Mutations at a Nanobody Interface with a Transcription Elongation Factor 1 Homolog

The target is a transcription elongation factor 1 homolog from Chloropicon, and the sequence shown may be one domain of it: MGKRKSSAPPPAKKKQPKVPTIFDCPFCQRKKSVTAELRHKTGTARIECRHCKAYYDCEINSLSEPIDVYSEWIDKCEQENEDYDE
The binder is a nanobody of 116 residues, and the first reference is this sequence: QVQLVESGGGLVQPGGRLRLSCAASGFNMRLAYLQWYRQSPGTERELVAAISGSNGATDYGDSVKGRFTISRDNAKTTVYLEMNSLKPEDTATYYCSAYILFEQYWGRGTQVTVSS

Residues in both chains are numbered sequentially along the sequences shown, so the nanobody numbers do not follow an antibody scheme. The site on the target has two sides. One is a run of loop residues, D24 to R30, with H51 and C52 and the adjoining strand residues K53 and A54. The other is helical and includes Y70, I74, C77, E78, E80, N81, Y84 and D85. It therefore offers greasy and aromatic surface beside several acidic groups.

In the first reference, the binder's CDR1 and CDR3 do most of the work. Binder F27 and N28 make backbone hydrogen bonds to target Y84 and N81, while binder L31 and Y33 pack around target F27. In CDR3, binder Y99 and Q104 meet target Q29, and binder L101 and F102 cover parts of the loop and helix. Everything that follows is computed, structures and outcomes alike: a model's judgement of each interface, not a laboratory measurement, decides whether a variant counts as better or worse.

Two changes are made to the binder's CDR1: N28D and L31V. The predicted outcome for binding is a decline. In the reference, N28 packs on target Y84 and gives a backbone hydrogen bond to N81, while L31 packs on target F27, E80 and N81. The variant's pose is too uncertain to show what replaces these contacts, so the cause stays open, as does each mutation's share. The reference is unchanged.

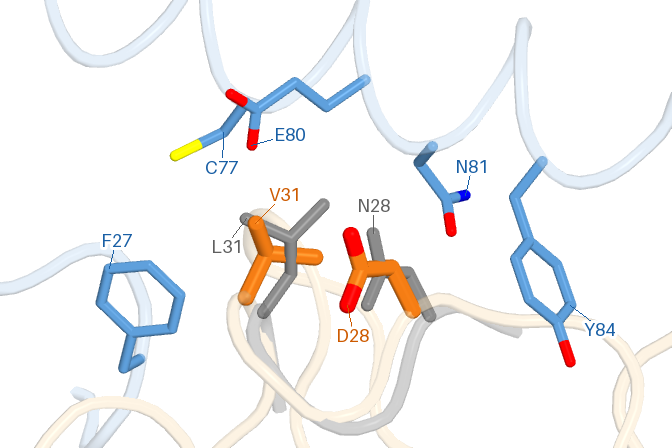
Mutations N28D and L31V, with the old side chains in gray, the new ones in orange and target residues F27, C77, E80, N81 and Y84 in blue. Each close-up shows one of several predicted models, with close polar atoms joined by dashes; only those that persist from model to model count as bonds in the text.

F27W in CDR1 and I100R in CDR3, introduced together, are expected to raise affinity for the target. I100 only grazes target P26 and N81, whereas R100 packs on N81 and forms a salt bridge with D85. W27 makes only slight contact with Y84, and the backbone hydrogen bond that F27 had there is not seen. Elsewhere, binder R30 gains a salt bridge with target E80, while L31 loses N81 and F102 loses I74. The likeliest reason for the gain is the new positive charge facing an acidic residue, though the pair does not separate the two effects. Both mutations carry forward into the reference.

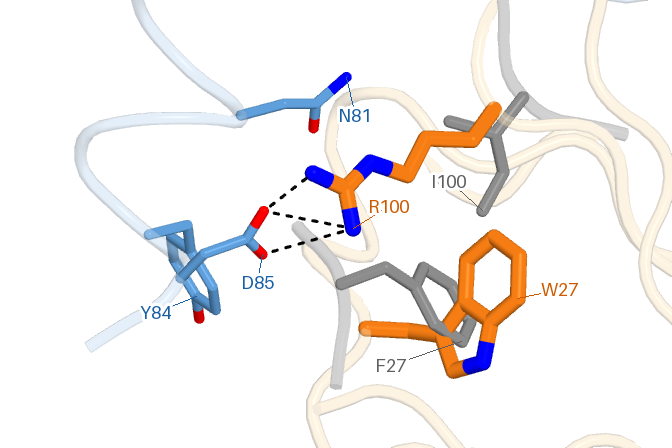
Mutations F27W and I100R beside target residues N81, Y84 and D85.

If we introduce W27Y in CDR1 and D59S in CDR2, what we will see, according to the prediction, is much looser binding. In the reference, D59 holds a salt bridge with target R30, and W27 lightly touches Y84. No reliable pose is available for the variant. Serine has no charge with which to answer an arginine, which may account for part of the loss, but the tyrosine could contribute too. The reference stays as it was.

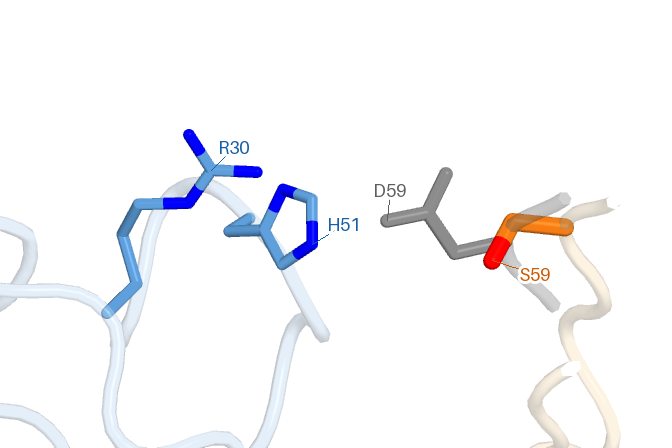
Mutation D59S, shown with target residues R30 and H51.

Honestly, the L31M, Y33H mutant looks like a step backward in the model. The contacts hardly announce it. M31 keeps the packing of L31 on target F27, C77 and E80. H33 still packs on target F27 and C28, reaches Q29, and adds a hydrogen bond to the backbone of C28. W27 regains a backbone hydrogen bond to Y84, but N28 loses its hydrogen bond to E80. That lost bond may matter, yet the contacts as a whole do not explain the decline. Neither mutation is kept.

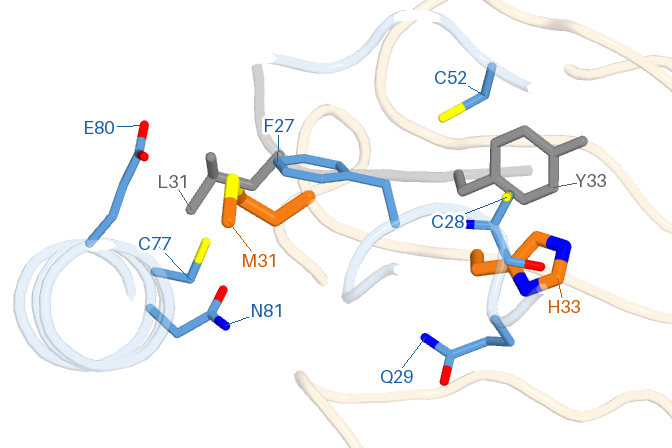
Mutations L31M and Y33H, with target residues F27, C28, Q29, C52, C77, E80 and N81.

Under N28M in CDR1 and Y99L in CDR3, predicted binding to the target is much worse. N28 hydrogen-bonds to E80 and packs on Y84 in the reference, and Y99 packs on Q29. The variant's arrangement cannot be trusted in detail. Methionine lacks the polar amide of asparagine, and leucine lacks an aromatic ring, so either loss could plausibly contribute. The reference does not change.

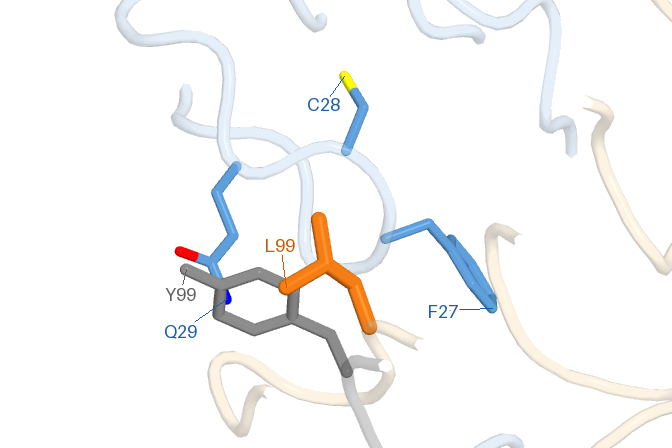
Mutation Y99L, with target residues F27, C28 and Q29.

Once the variant with D59Y in CDR2 and F102Q in CDR3 is considered, predicted binding is expected to decrease strongly relative to the reference. D59 is the partner of target R30, and F102 packs on target D24, C25 and P26. The new pose is unreliable, so the new contacts are unknown. A plausible reading is that the variant gives up a charge at one position and a greasy aromatic surface at the other, with the blame undivided. The reference stands.

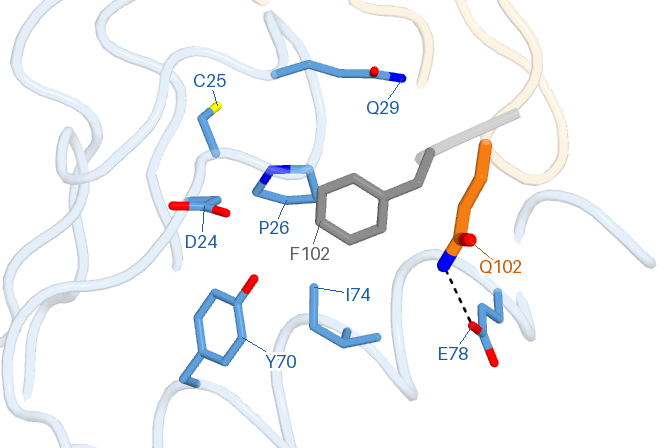
Mutation F102Q, with target residues D24, C25, P26, Q29, Y70, I74 and E78.

Two changes are made to the binder: S52N in CDR2 and L101I in CDR3. The predicted outcome for binding is an improvement. S52 has no steady contact with the target, while N52 just reaches C52 and A54. L101 packs on C77 and E78 and makes a backbone hydrogen bond to Q29; I101 packs on P26 and C77 without that bond. W27 regains its backbone hydrogen bond to Y84. Isoleucine keeps the position greasy, which probably helps preserve the packing, but the source of the gain is not isolated. Both mutations enter the reference.

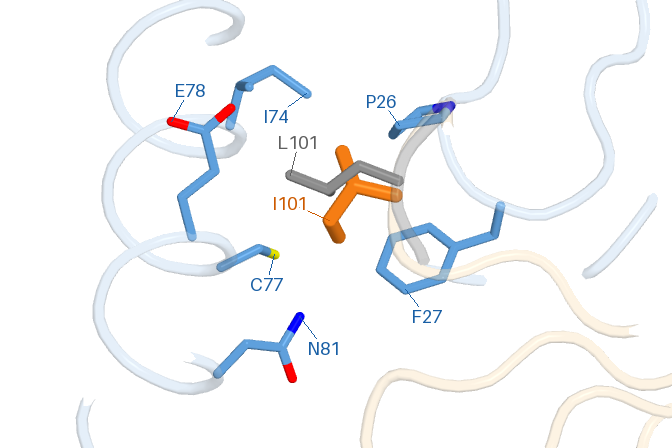
Mutation L101I, with target residues P26, F27, I74, C77, E78 and N81.

N28D in the binder, now made alone, is expected to lower affinity for the target substantially. In the reference, N28 hydrogen-bonds to E80 and N81 and packs on Y84. The variant's own contacts cannot be read with confidence. The simplest inference is one of charge: aspartate places a negative group where asparagine met the acidic E80 with a neutral one. N28 remains in the reference.

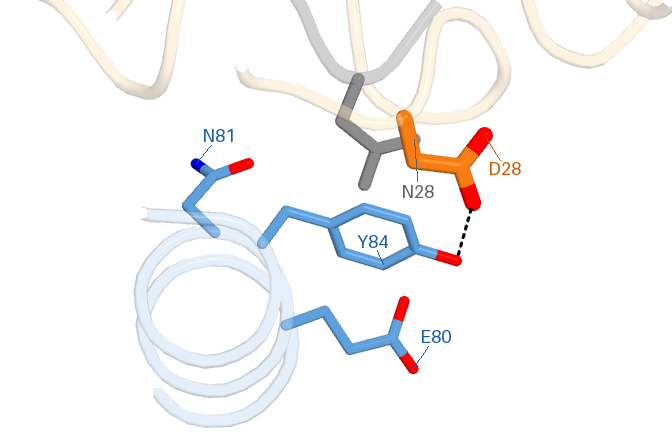
Mutation N28D, with target residues E80, N81 and Y84.

If we introduce Y99K and I101T, both in CDR3, what we will see in the prediction is much looser binding. This happens despite new polar contacts. K99 packs on C28 and Q29 and hydrogen-bonds to the backbone of C28; T101 gains a backbone-to-backbone hydrogen bond with P26 and packs on E78. However, I101's packing on P26 and C77 is gone, and F102 no longer packs on C25. The added bonds may not repay the loss of an aromatic ring and a greasy side chain. The reference keeps Y99 and I101.

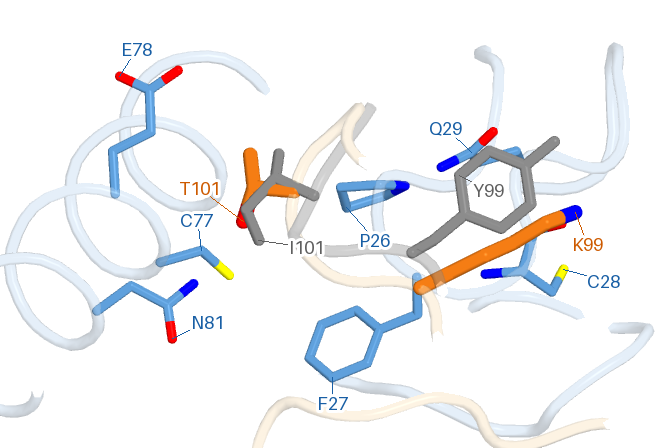
Mutations Y99K and I101T, with target residues P26, F27, C28, Q29, C77, E78 and N81.

Honestly, the Y99P mutant looks like a large step backward in the model. P99 still packs on Q29 and even touches target F27, but F102 again loses its packing on C25. Since this is a single mutation, the predicted loss belongs to position 99. Proline is both non-aromatic and conformationally restricted, and either property could be responsible. The reference is unchanged.

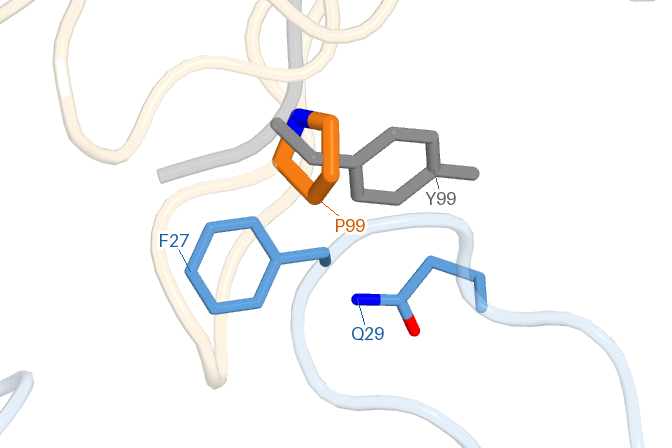
Mutation Y99P, with target residues F27 and Q29.

Under A57V in CDR2, predicted binding to the target is much better. A57 only brushes C52, whereas V57 packs on both C52 and K53. The larger greasy side chain probably covers surface that alanine is too small to fill. With no other mutation present, the gain can be assigned to this one, and V57 joins the reference.

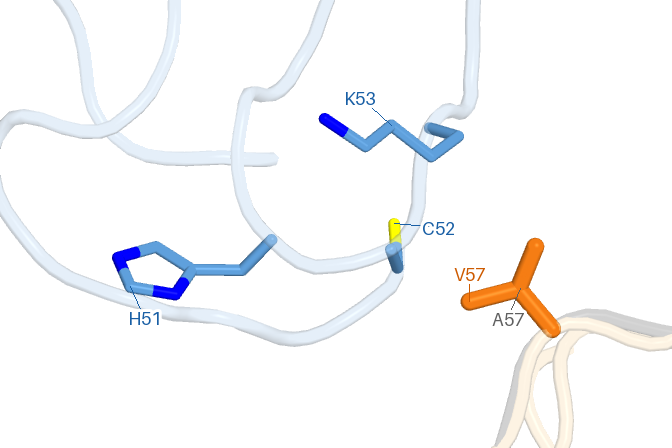
Mutation A57V, with target residues H51, C52 and K53.

Once the W27Y variant is considered on its own, predicted binding is expected to decrease strongly relative to the reference. The backbone hydrogen bond to Y84 survives, so it cannot explain the loss. What disappears is packing by neighbors: L31 and I101 both lose target F27. Tyrosine is smaller than tryptophan, and the missing bulk may leave those neighbors less well supported. W27 stays.

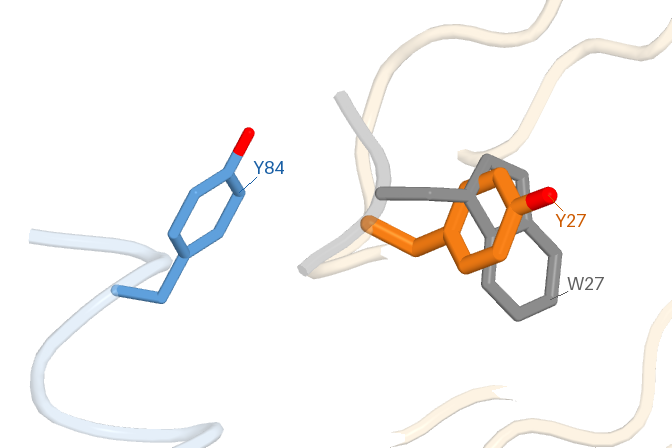
Mutation W27Y, with target residue Y84.

Two changes are made to CDR1: L31P and Y33F. The predicted outcome for binding is a steep decline. L31 packs on target F27, C77 and E80, and Y33 on F27, C28 and C52. The variant has no dependable pose. Proline's restricted backbone is a reasonable suspect, but the pair leaves the matter unsettled. The reference retains L31 and Y33.

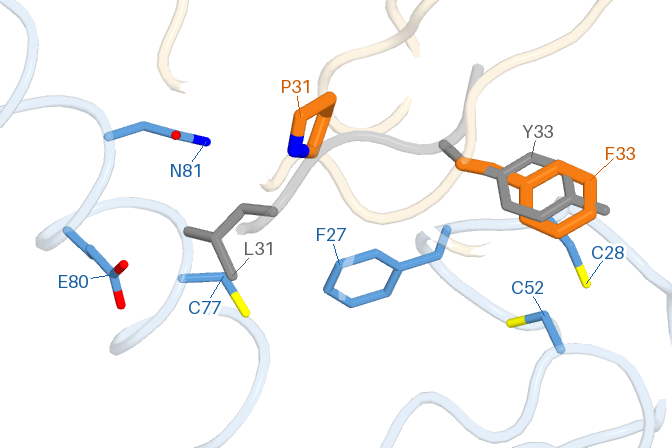
Mutations L31P and Y33F, with the variant laid onto the earlier design's pose and target residues F27, C28, C52, C77, E80 and N81 drawn.

L31M in CDR1 and Y99L in CDR3 are together expected to lower affinity for the target substantially. M31 reproduces the contacts of L31, and L99 packs on Q29 and also C28. The damage appears elsewhere: N28 loses its hydrogen bond to E80, binder R30 loses its salt bridge with E80, and I101 loses target F27. Why these mutations should disturb those contacts is not evident, and their shares are not separated. Neither is kept.

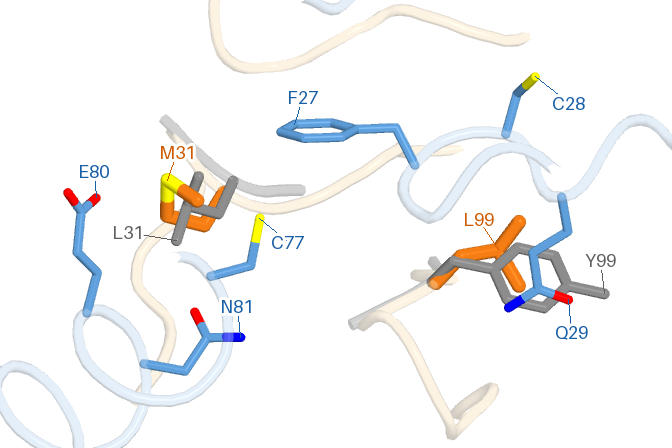
Mutations L31M and Y99L, with target residues F27, C28, Q29, C77, E80 and N81.

If we introduce Y99W, what we will see in the prediction is steady binding. W99 packs on Q29 just as Y99 does. Both side chains are large and aromatic, which probably explains why one can stand in for the other. As there is no clear gain, the reference keeps Y99.

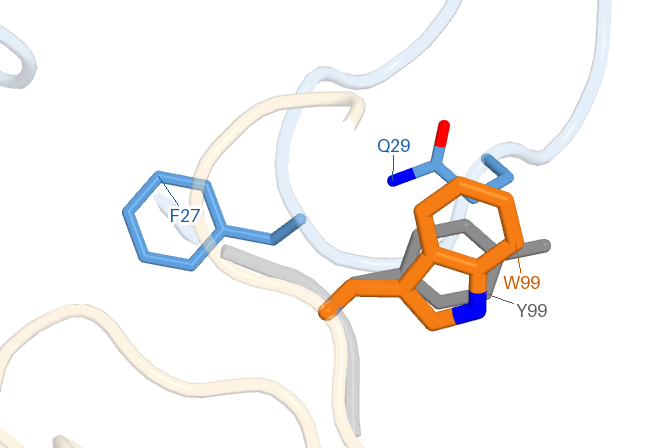
Mutation Y99W, with target residues F27 and Q29.

Honestly, the mutant with Y33F in CDR1 and N52K in CDR2 looks like a large step backward in the model. F33 still packs on target F27 and C28, exchanging C52 for Q29. N52 hydrogen-bonds to the backbone of C52; K52 packs on C52 and target F27 without that bond. F102 gains D24, but N55 loses its hydrogen bond to the backbone of K53, and V57 loses both C52 and K53. The disrupted CDR2 contacts probably matter most, though the two mutations cannot be judged separately. The reference is unchanged.

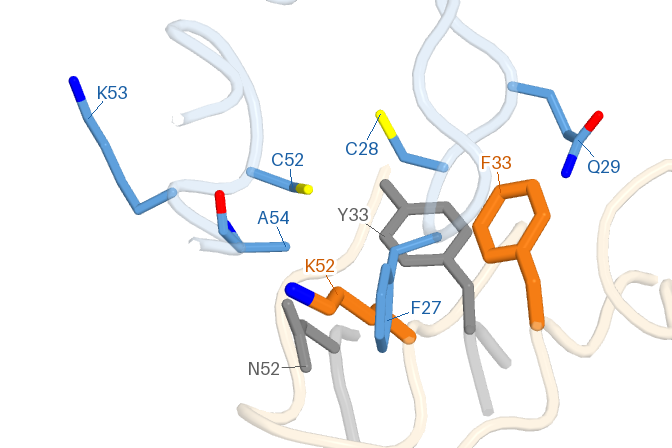
Mutations Y33F and N52K, with target residues F27, C28, Q29, C52, K53 and A54.

The best design overall is therefore the reference carrying F27W, S52N, A57V, I100R and L101I, and it is predicted to bind much better than the starting nanobody: QVQLVESGGGLVQPGGRLRLSCAASGWNMRLAYLQWYRQSPGTERELVAAINGSNGVTDYGDSVKGRFTISRDNAKTTVYLEMNSLKPEDTATYYCSAYRIFEQYWGRGTQVTVSS

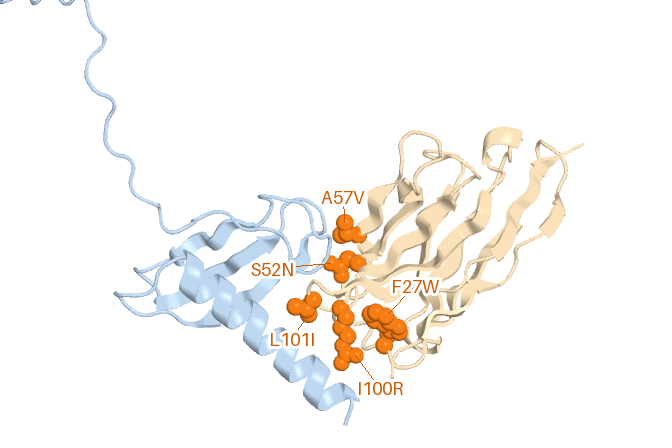
The whole final complex, with the target in pale blue, the binder in pale orange and the side chains that differ from the start as orange spheres.

What the predictions favor is a binder that matches each part of this target in kind. Against target F27, C77 and the 25–28 loop, they favor greasy or aromatic side chains: L31, Y33, I101 and F102. Every replacement tried at 31 and 33 fares worse, but always in a pair, so these preferences are less certain. The same caution applies to the losses with I101T and F102Q. At position 99 a large aromatic is favored: tryptophan equals tyrosine, proline alone is much worse, and lysine and leucine do poorly in pairs. W27 is favored over tyrosine even when tested alone.

Beside the helix, positive charge suits the acidic residues, as in R30 with E80 and R100 with D85, although R30 is never varied and I100R arrives with F27W. N28 should stay neutral and polar; aspartate alone is much worse. Across the site, D59 answers the target's own R30, and both uncharged replacements accompany large losses. Near C52 and K53, V57 has the clearest support, while N52 is favored only through paired changes. The things to avoid are an acid near E80, a lost charge partner, a small or polar residue where packing is needed, and the assumption that an added hydrogen bond will make up for lost packing.